The binder covers a mixed surface on enterobactin synthase component D from Sulfitobacter, where charged side chains lie beside aromatic and other nonpolar ones across helices, strands and loops. It is a 63-residue minibinder with three helices. Every structure and binding effect described here is computed rather than measured.

Target sequence: MLDTAAILKAARGLFDVPLGVGLTDPAAVQPPLYPVEEQALTGAIPARRREFAAGRAAARLALLDAGHPAQAIPVQDNRAPVWPRKIVGSITHSRQLCLAVVSGEAQALGVDAEIVQAMDEDMVSTICSEREISQESVLSRDRLALTIFCAKEAAYKAQFPLTGALFGFEVLDVSVYPDAGCFDARFTRTVGPFAVGDSLPGRFAEVAGHLVTGVAIGQRDAEGA

Starting binder: MSELPDLTEEDLAAIERLAQEGDPIAEFLYRQALKYADSIGRNAMVGQLAAIALERVEAARRR

Computed backbone of the complex, before any changes:
Amino acid sequence: MLDTAAILKAARGLFDVPLGVGLTDPAAVQPPLYPVEEQALTGAIPARRREFAAGRAAARLALLDAGHPAQAIPVQDNRAPVWPRKIVGSITHSRQLCLAVVSGEAQALGVDAEIVQAMDEDMVSTICSEREISQESVLSRDRLALTIFCAKEAAYKAQFPLTGALFGFEVLDVSVYPDAGCFDARFTRTVGPFAVGDSLPGRFAEVAGHLVTGVAIGQRDAEGA
Amino acid sequence: MSELPDLTEEDLAAIERLAQEGDPIAEFLYRQALKYADSIGRNAMVGQLAAIALERVEAARRR
Repeated sequence: MLDTAAILKAARGLFDVPLGVGLTDPAAVQPPLYPVEEQALTGAIPARRREFAAGRAAARLALLDAGHPAQAIPVQDNRAPVWPRKIVGSITHSRQLCLAVVSGEAQALGVDAEIVQAMDEDMVSTICSEREISQESVLSRDRLALTIFCAKEAAYKAQFPLTGALFGFEVLDVSVYPDAGCFDARFTRTVGPFAVGDSLPGRFAEVAGHLVTGVAIGQRDAEGA
Repeated sequence: MSELPDLTEEDLAAIERLAQEGDPIAEFLYRQALKYADSIGRNAMVGQLAAIALERVEAARRR
């Protein structure tokens, strides 16, 4: 059984903005989806339906936690969630949890949660550049690679509402600071308003057998980082 | 620039069946394929991993 209180506390610690947080079990029965949400699931296999329903349930819990009414969160043509006016958020899934974060005090949020596990070298070489996997770290190679993956996912999700850019792992270069529980995801090419060398700061934590990462844009982000 | 894979629901079911054999790598790749099917903006990062999952299905079909 996952420690839900610890997961929620860890998620809040990834961000400095006022935050609503929601957590659901994808194996549990969820409340019915709104009809407008069902449109995203035409023909979906049962596993996809269960994760979507659990994610939307987590997002509604996050809205309530932040003091906003629960409501439908449909999918845009670009597959991004449609958040309420003046609210930004992010939803992540693992086999064991669905976690959502929302805020009215940021331009964008990204969150990722991954079960801690081994990584084979084909996955490492797909996810990480040589510089990234060779950086000096107290983390094992597998943990460093997973942290980089989780950081890139959170950063990608945070920037996408602002840029609409489609890119792979090579567009972000991640430096991990394990003692501080933080990372920088640095752009290797121009992406919208981000120049080469601009970075998105983020935080990470290990909780309940998961690695969780968070990135916010438009909170206390340093100019020119 | 590589094109992102176009995963059908049949592809996802096939990837799921391979993952059910209990291999943690296959299970991880299946989760990335699921993310890609629902991902924001067809997230190319998980798309690169979902392409690996689809290649494993195709190899299994040729046996």

Each round changes one binder residue in the best design so far, initially the starting binder, and is judged against that design.

## Round 1: Phe28Thr

Phe28, in the binder's second helix, rests against target Gln117, Met123 and Phe149. What does a small, polar threonine do here?

Result: The predicted effect is negative, and Phe28 stays. Of those partners, threonine reaches only Met123, so it probably leaves the ring's space underfilled.

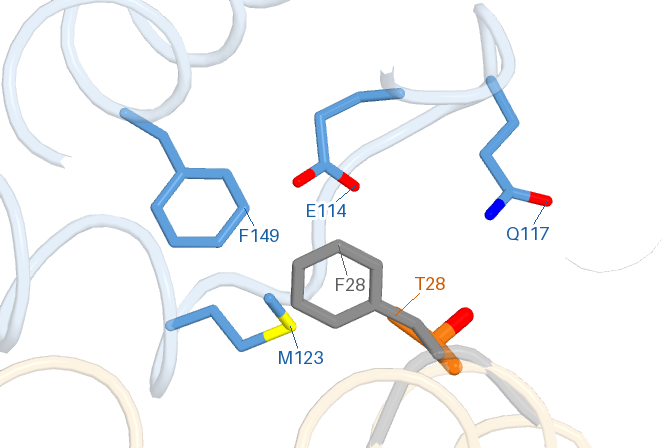
Phe28Thr, with the old side chain gray, the new one orange, and target residues including Gln117, Met123 and Phe149 blue. Throughout, dashed lines are the polar contacts of just the one model drawn; the text goes by what most predictions agree on, which may be fewer bonds.

## Round 2: Gln32Val

One turn along, binder Gln32 lies against target Phe149. Does nonpolar valine suit this aromatic neighbour?

Result: The variant is a poorer predicted binder and is dropped. Valine makes no lasting target contact, apparently being too short to span the gap.

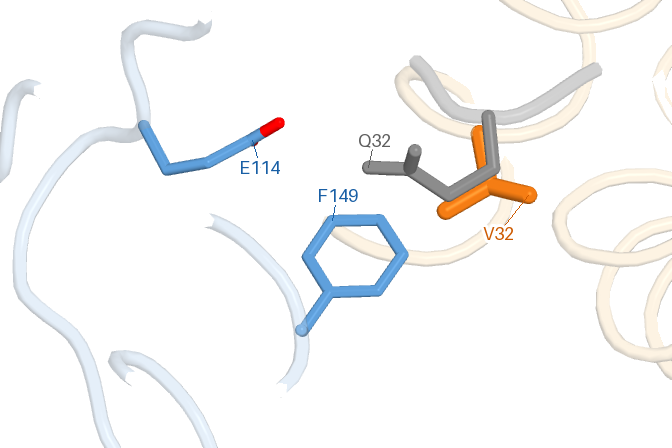
Gln32Val beside target Glu114 and Phe149.

## Round 3: Leu34Val

Leu34, also in the binder's second helix, leans on target Arg48. What happens when it shrinks to valine?

Result: The predicted effect is neutral, and leucine remains. Valine only grazes target Arg48 and Glu51, suggesting that close packing here adds little.

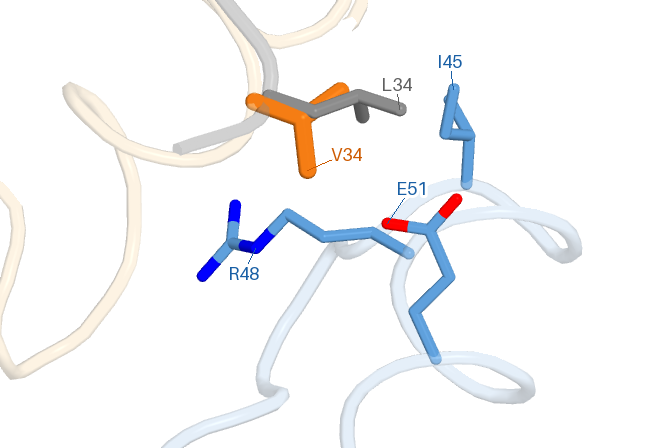
Leu34Val with target Ile45, Arg48 and Glu51.

## Round 4: Phe28Tyr

Tyrosine adds a hydroxyl to the binder ring that meets target Gln117, Met123 and Phe149. How is it received?

Result: The modelled interface deteriorates, so Phe28 stays. Tyrosine keeps these partners and binder Arg56 gains a salt bridge to target Asp122, but binder Pro24 loses its backbone hydrogen bond to target Gln117. Accommodating the hydroxyl may nudge the helix.

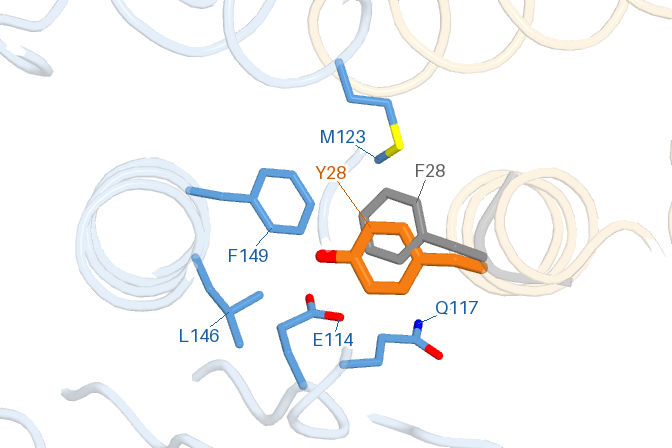
Phe28Tyr among target Gln117, Met123, Leu146 and Phe149.

## Round 5: Met45Gln

Met45, in the binder's third helix, sits among target Lys152, Tyr156, Phe167, Gly168, Phe169 and Leu172. How does polar glutamine compare?

Result: Predicted binding is about the same, and methionine is retained. Glutamine loses target Phe167 and Leu172 but keeps the rest, perhaps because it is similarly long and flexible.

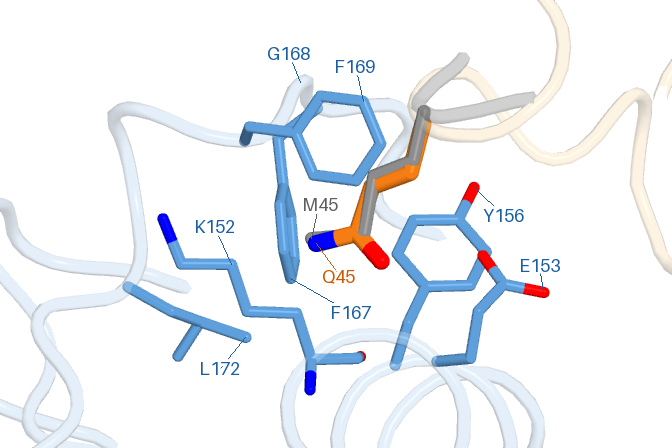
Met45Gln among target Lys152, Tyr156, Phe167 and Phe169.

## Round 6: Leu34Glu

Binder Leu34 touches the positively charged target Arg48. What follows from placing a negative charge there?

Result: The change is expected to hurt badly and is rejected. Glutamate lands near target Glu51, the binder shifts, and binder Glu9 loses its hydrogen bond to target Ile45 and its salt bridge to Arg48. Since valine is tolerated, charge repulsion is a likelier cause than lost packing.

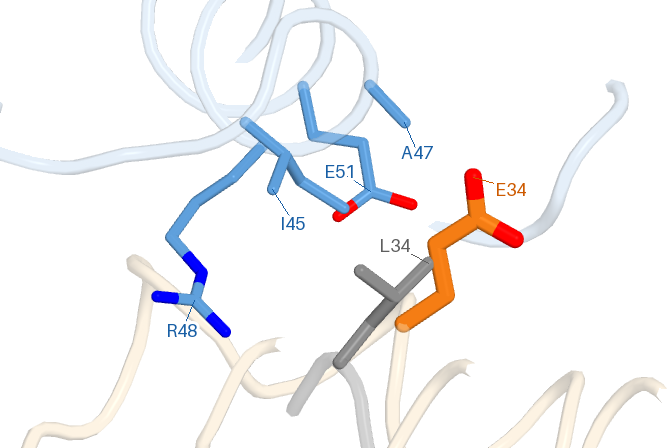
Leu34Glu near target Arg48 and Glu51.

## Round 7: Ala44Pro

Ala44 begins the binder's third helix and touches target Phe167. What does proline do in its place?

Result: The modelled interface improves, and Ala44Pro is carried forward. Proline contacts target Tyr156 and Leu166 as well as Phe167. Its ring probably adds nonpolar surface at little cost, because the start of a helix accommodates proline well.

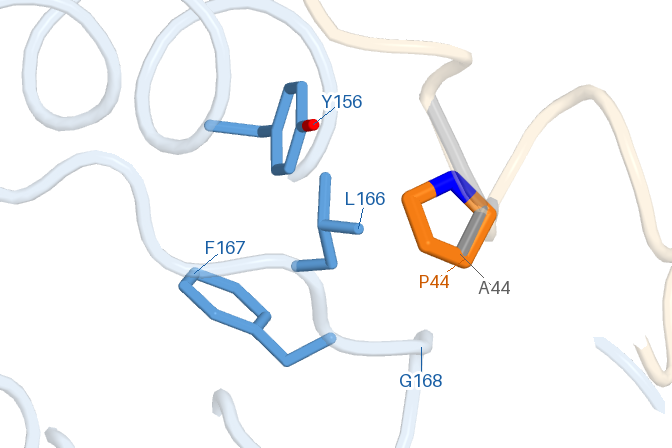
Ala44Pro with target Tyr156, Leu166 and Phe167.

## Round 8: Tyr30Phe

Tyr30, in the binder's second helix, only brushes target Ile45 and Ala47. Does removing its hydroxyl matter?

Result: This is a better predicted binder and becomes the best design so far. Phenylalanine settles against both residues, whose nonpolar side chains plausibly prefer a plain ring. The gain comes despite binder Gln48 losing a hydrogen bond to the backbone of target Phe169.

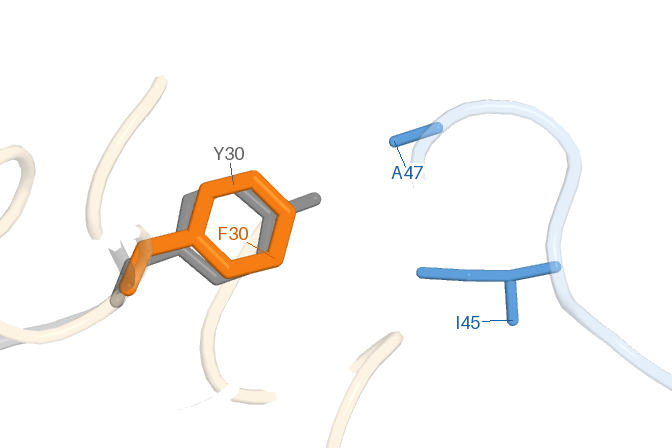
Tyr30Phe beside target Ile45 and Ala47.

## Round 9: Leu49Lys

Leu49, in the binder's third helix, lies against target Phe149 and Phe169. How does a long, charged lysine fare?

Result: The predicted effect is strongly negative, and leucine stays. Lysine contacts target Thr126 and leaves both rings, probably because its charge is costly to bury between them.

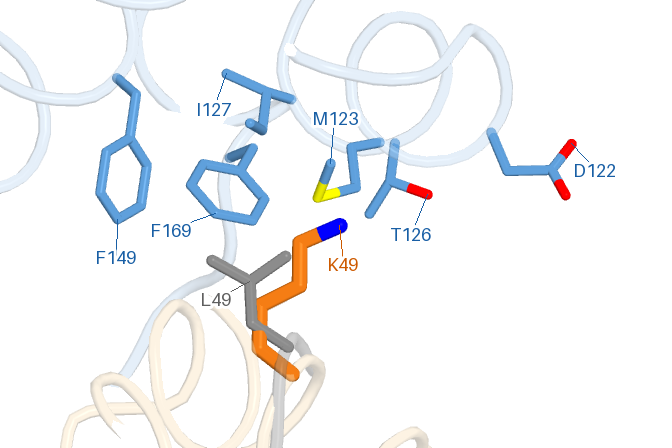
Leu49Lys with target Thr126, Phe149 and Phe169.

## Round 10: Ser2Tyr

Ser2, in the binder's opening loop, has no consistent partner on the target. What does a large tyrosine bring?

Result: The modelled interface is about as good as before, so serine remains. Tyrosine touches target Phe167, Gly168 and Glu170, hydrogen bonding to Glu170 and the Gly168 backbone. These contacts do not explain the lack of gain, though ordering a loose chain end may offset them.

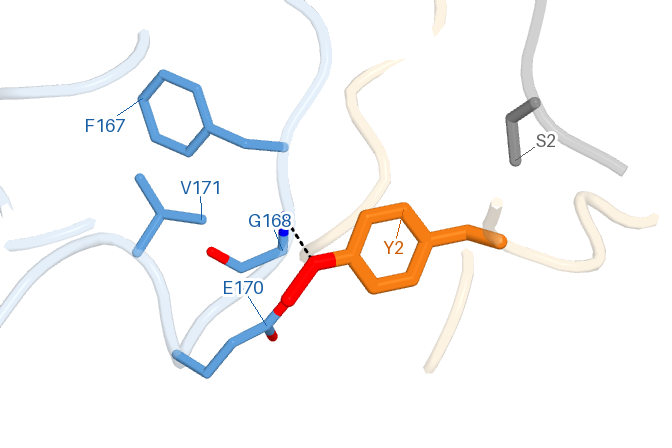
Ser2Tyr near target Phe167, Gly168 and Glu170, with the old binder laid onto the new pose.

## Round 11: Gln32Tyr

In the best design so far, binder Gln32 touches target Phe149 and hydrogen bonds to target Glu114. Can tyrosine take its place?

Result: The variant is a far poorer predicted binder and is discarded. Tyrosine meets target Met123 and Phe149, but the Glu114 bond goes, and binder Phe28 loses contact with Phe149. The bulky ring seems to crowd its neighbour.

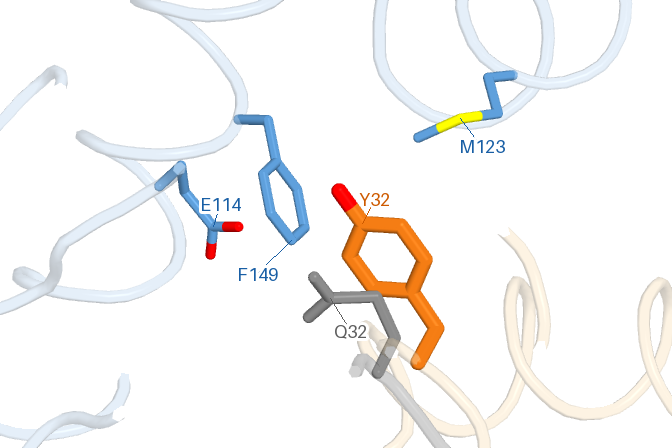
Gln32Tyr among target Glu114, Met123 and Phe149.

## Round 12: Ser39Glu

Ser39, in the loop after the binder's second helix, scarcely reaches target Asn78 and Arg79. What does glutamate do here?

Result: It is expected neither to help nor to hurt, and is not kept. Glutamate forms a salt bridge with target Lys157 but also approaches target Glu153, so attraction and repulsion may cancel.

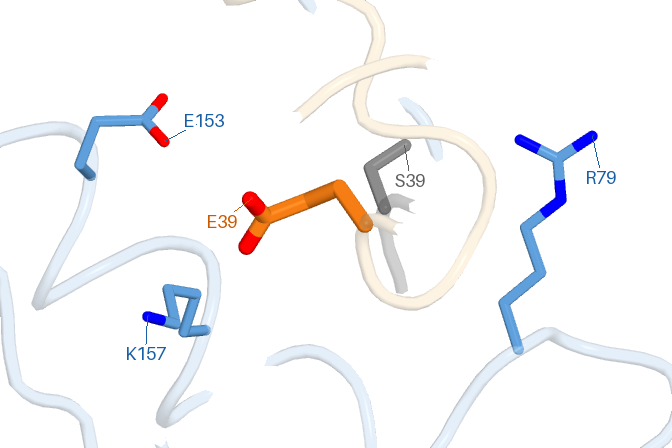
Ser39Glu with target Arg79, Glu153 and Lys157.

## Round 13: Val46Leu

Val46, in the binder's third helix, makes glancing contact with target Phe149 and Glu153. What difference does the longer leucine make?

Result: The predicted effect is positive, and Val46Leu is kept. Leucine rests against both residues, while binder Phe28 gains target Met119 and binder Lys35 gains target His93 and Ala113. The extra reach probably fills a gap and helps seat the neighbouring helix.

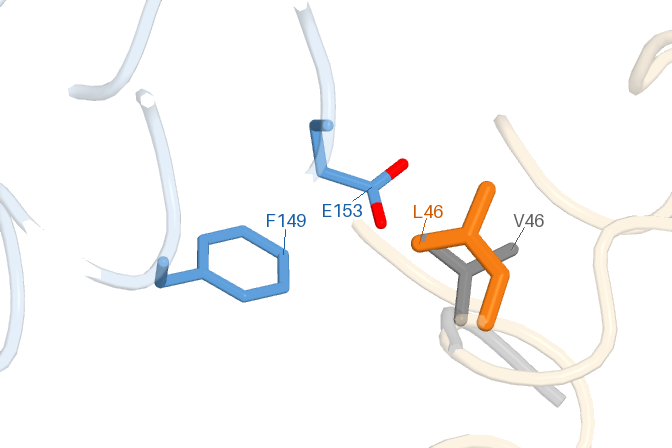
Val46Leu beside target Phe149 and Glu153.

## Round 14: Met1Ile

Met1, at the binder's tip, makes no sustained target contact. Does branched isoleucine alter the picture?

Result: Predicted binding is essentially unchanged, and methionine stays. Isoleucine merely skims target Leu166 and Phe167, presumably too lightly to matter.

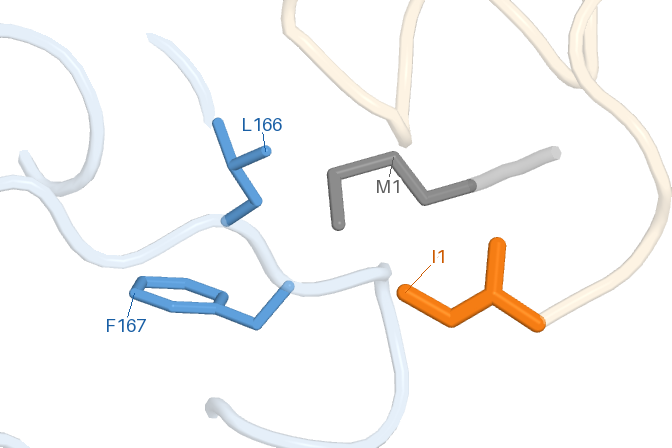
Met1Ile near target Leu166 and Phe167, with the old binder laid onto the new pose.

## Round 15: Glu9Asp

Glu9, in the binder's first helix, touches target Gly43 and Ala44, hydrogen bonds to the target's Ile45 backbone and forms a salt bridge with its Arg48. How does the same charge on a shorter side chain perform?

Result: The change is expected to hurt, so glutamate remains. Aspartate keeps only target Gly43, which suggests that the polar bonds need glutamate's length.

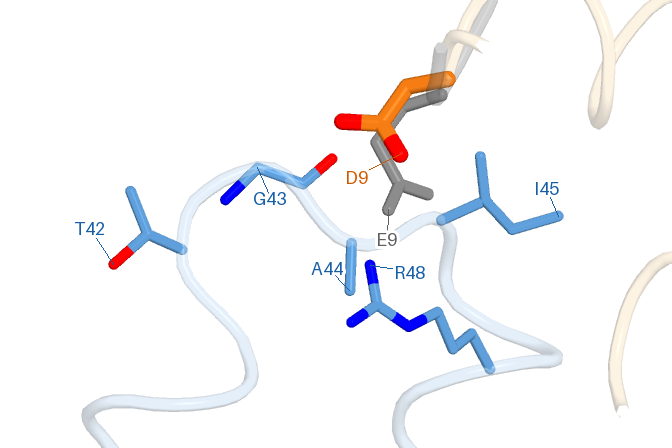
Glu9Asp with target Gly43, Ala44, Ile45 and Arg48.

## Round 16: Pro44Val

Binder Pro44 sits against target Tyr156, Leu166 and Phe167. How does valine, of similar size, compare?

Result: The modelled interface deteriorates, and proline stays. Valine trades target Tyr156 for Gly168, and backbone hydrogen bonds disappear from binder Tyr36 to target Arg79 and from binder Ile40 to target Tyr156. Proline may offer both a better shape and a steadier preceding loop.

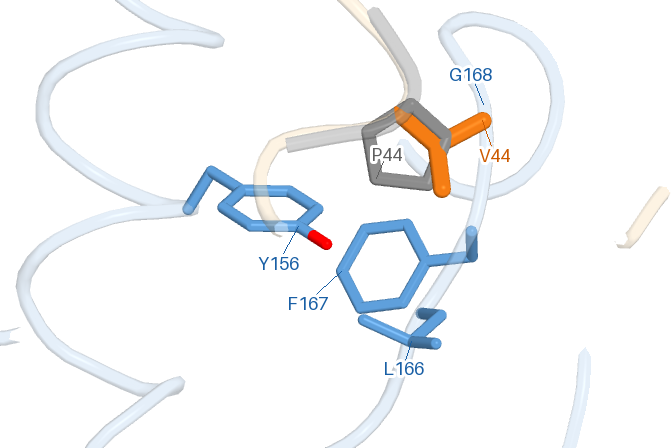
Pro44Val among target Tyr156, Leu166, Phe167 and Gly168.

## Round 17: Leu46His

Binder Leu46 contacts the target's aromatic Phe149 and acidic Glu153. How does histidine, a polar ring, suit this pair?

Result: It gives a poorer predicted binder, and leucine is retained. Histidine hydrogen bonds to Glu153 but loses Phe149, and binder Gln32 loses its bond to target Glu114. The new hydrogen bond apparently cannot repay these losses.

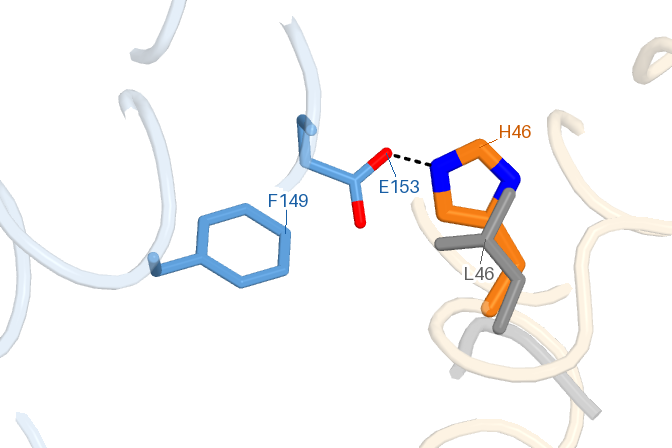
Leu46His beside target Phe149 and Glu153.

## The best design and what the target favors

The best design overall combines Tyr30Phe, Ala44Pro and Val46Leu. It is a far better predicted binder than the start, and its interface is modelled with confidence.

Final binder: MSELPDLTEEDLAAIERLAQEGDPIAEFLFRQALKYADSIGRNPMLGQLAAIALERVEAARRR

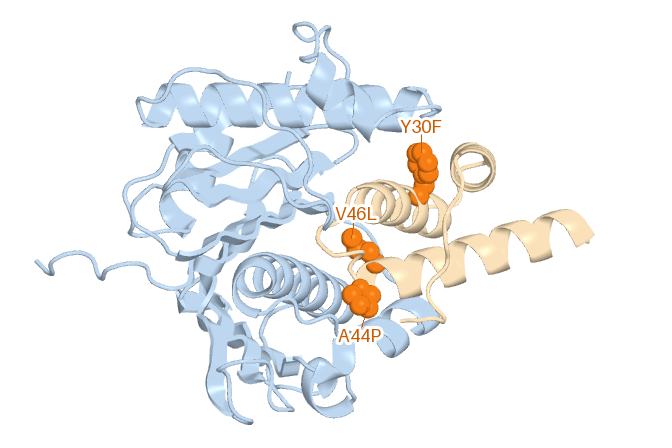
The final complex, with the target pale blue, the binder pale orange, and the side chains from Tyr30Phe, Ala44Pro and Val46Leu as orange spheres.

The predictions favor well-fitted nonpolar side chains around target Phe149, supplied by binder Phe28, Leu46 and Leu49. They also favor a plain aromatic ring at binder position 30, against target Ile45 and Ala47, and proline at position 44, against target Tyr156, Leu166 and Phe167.

Polar positions appear to need the right reach: glutamate at binder position 9 for target Ile45 and Arg48, and glutamine at 32 for target Glu114. The model also shows salt bridges from binder Lys35 to target Asp112 and Glu114, and from binder Asp38 to target Arg48, though no round tests them.

In the binder, the predictions argue against a negative charge at 34, lysine at 49, more polar replacements at 28 or 46, and a short or bulky residue at 32. The changes tried at positions 1, 2, 39 and 45 make little predicted difference, even when they add contacts.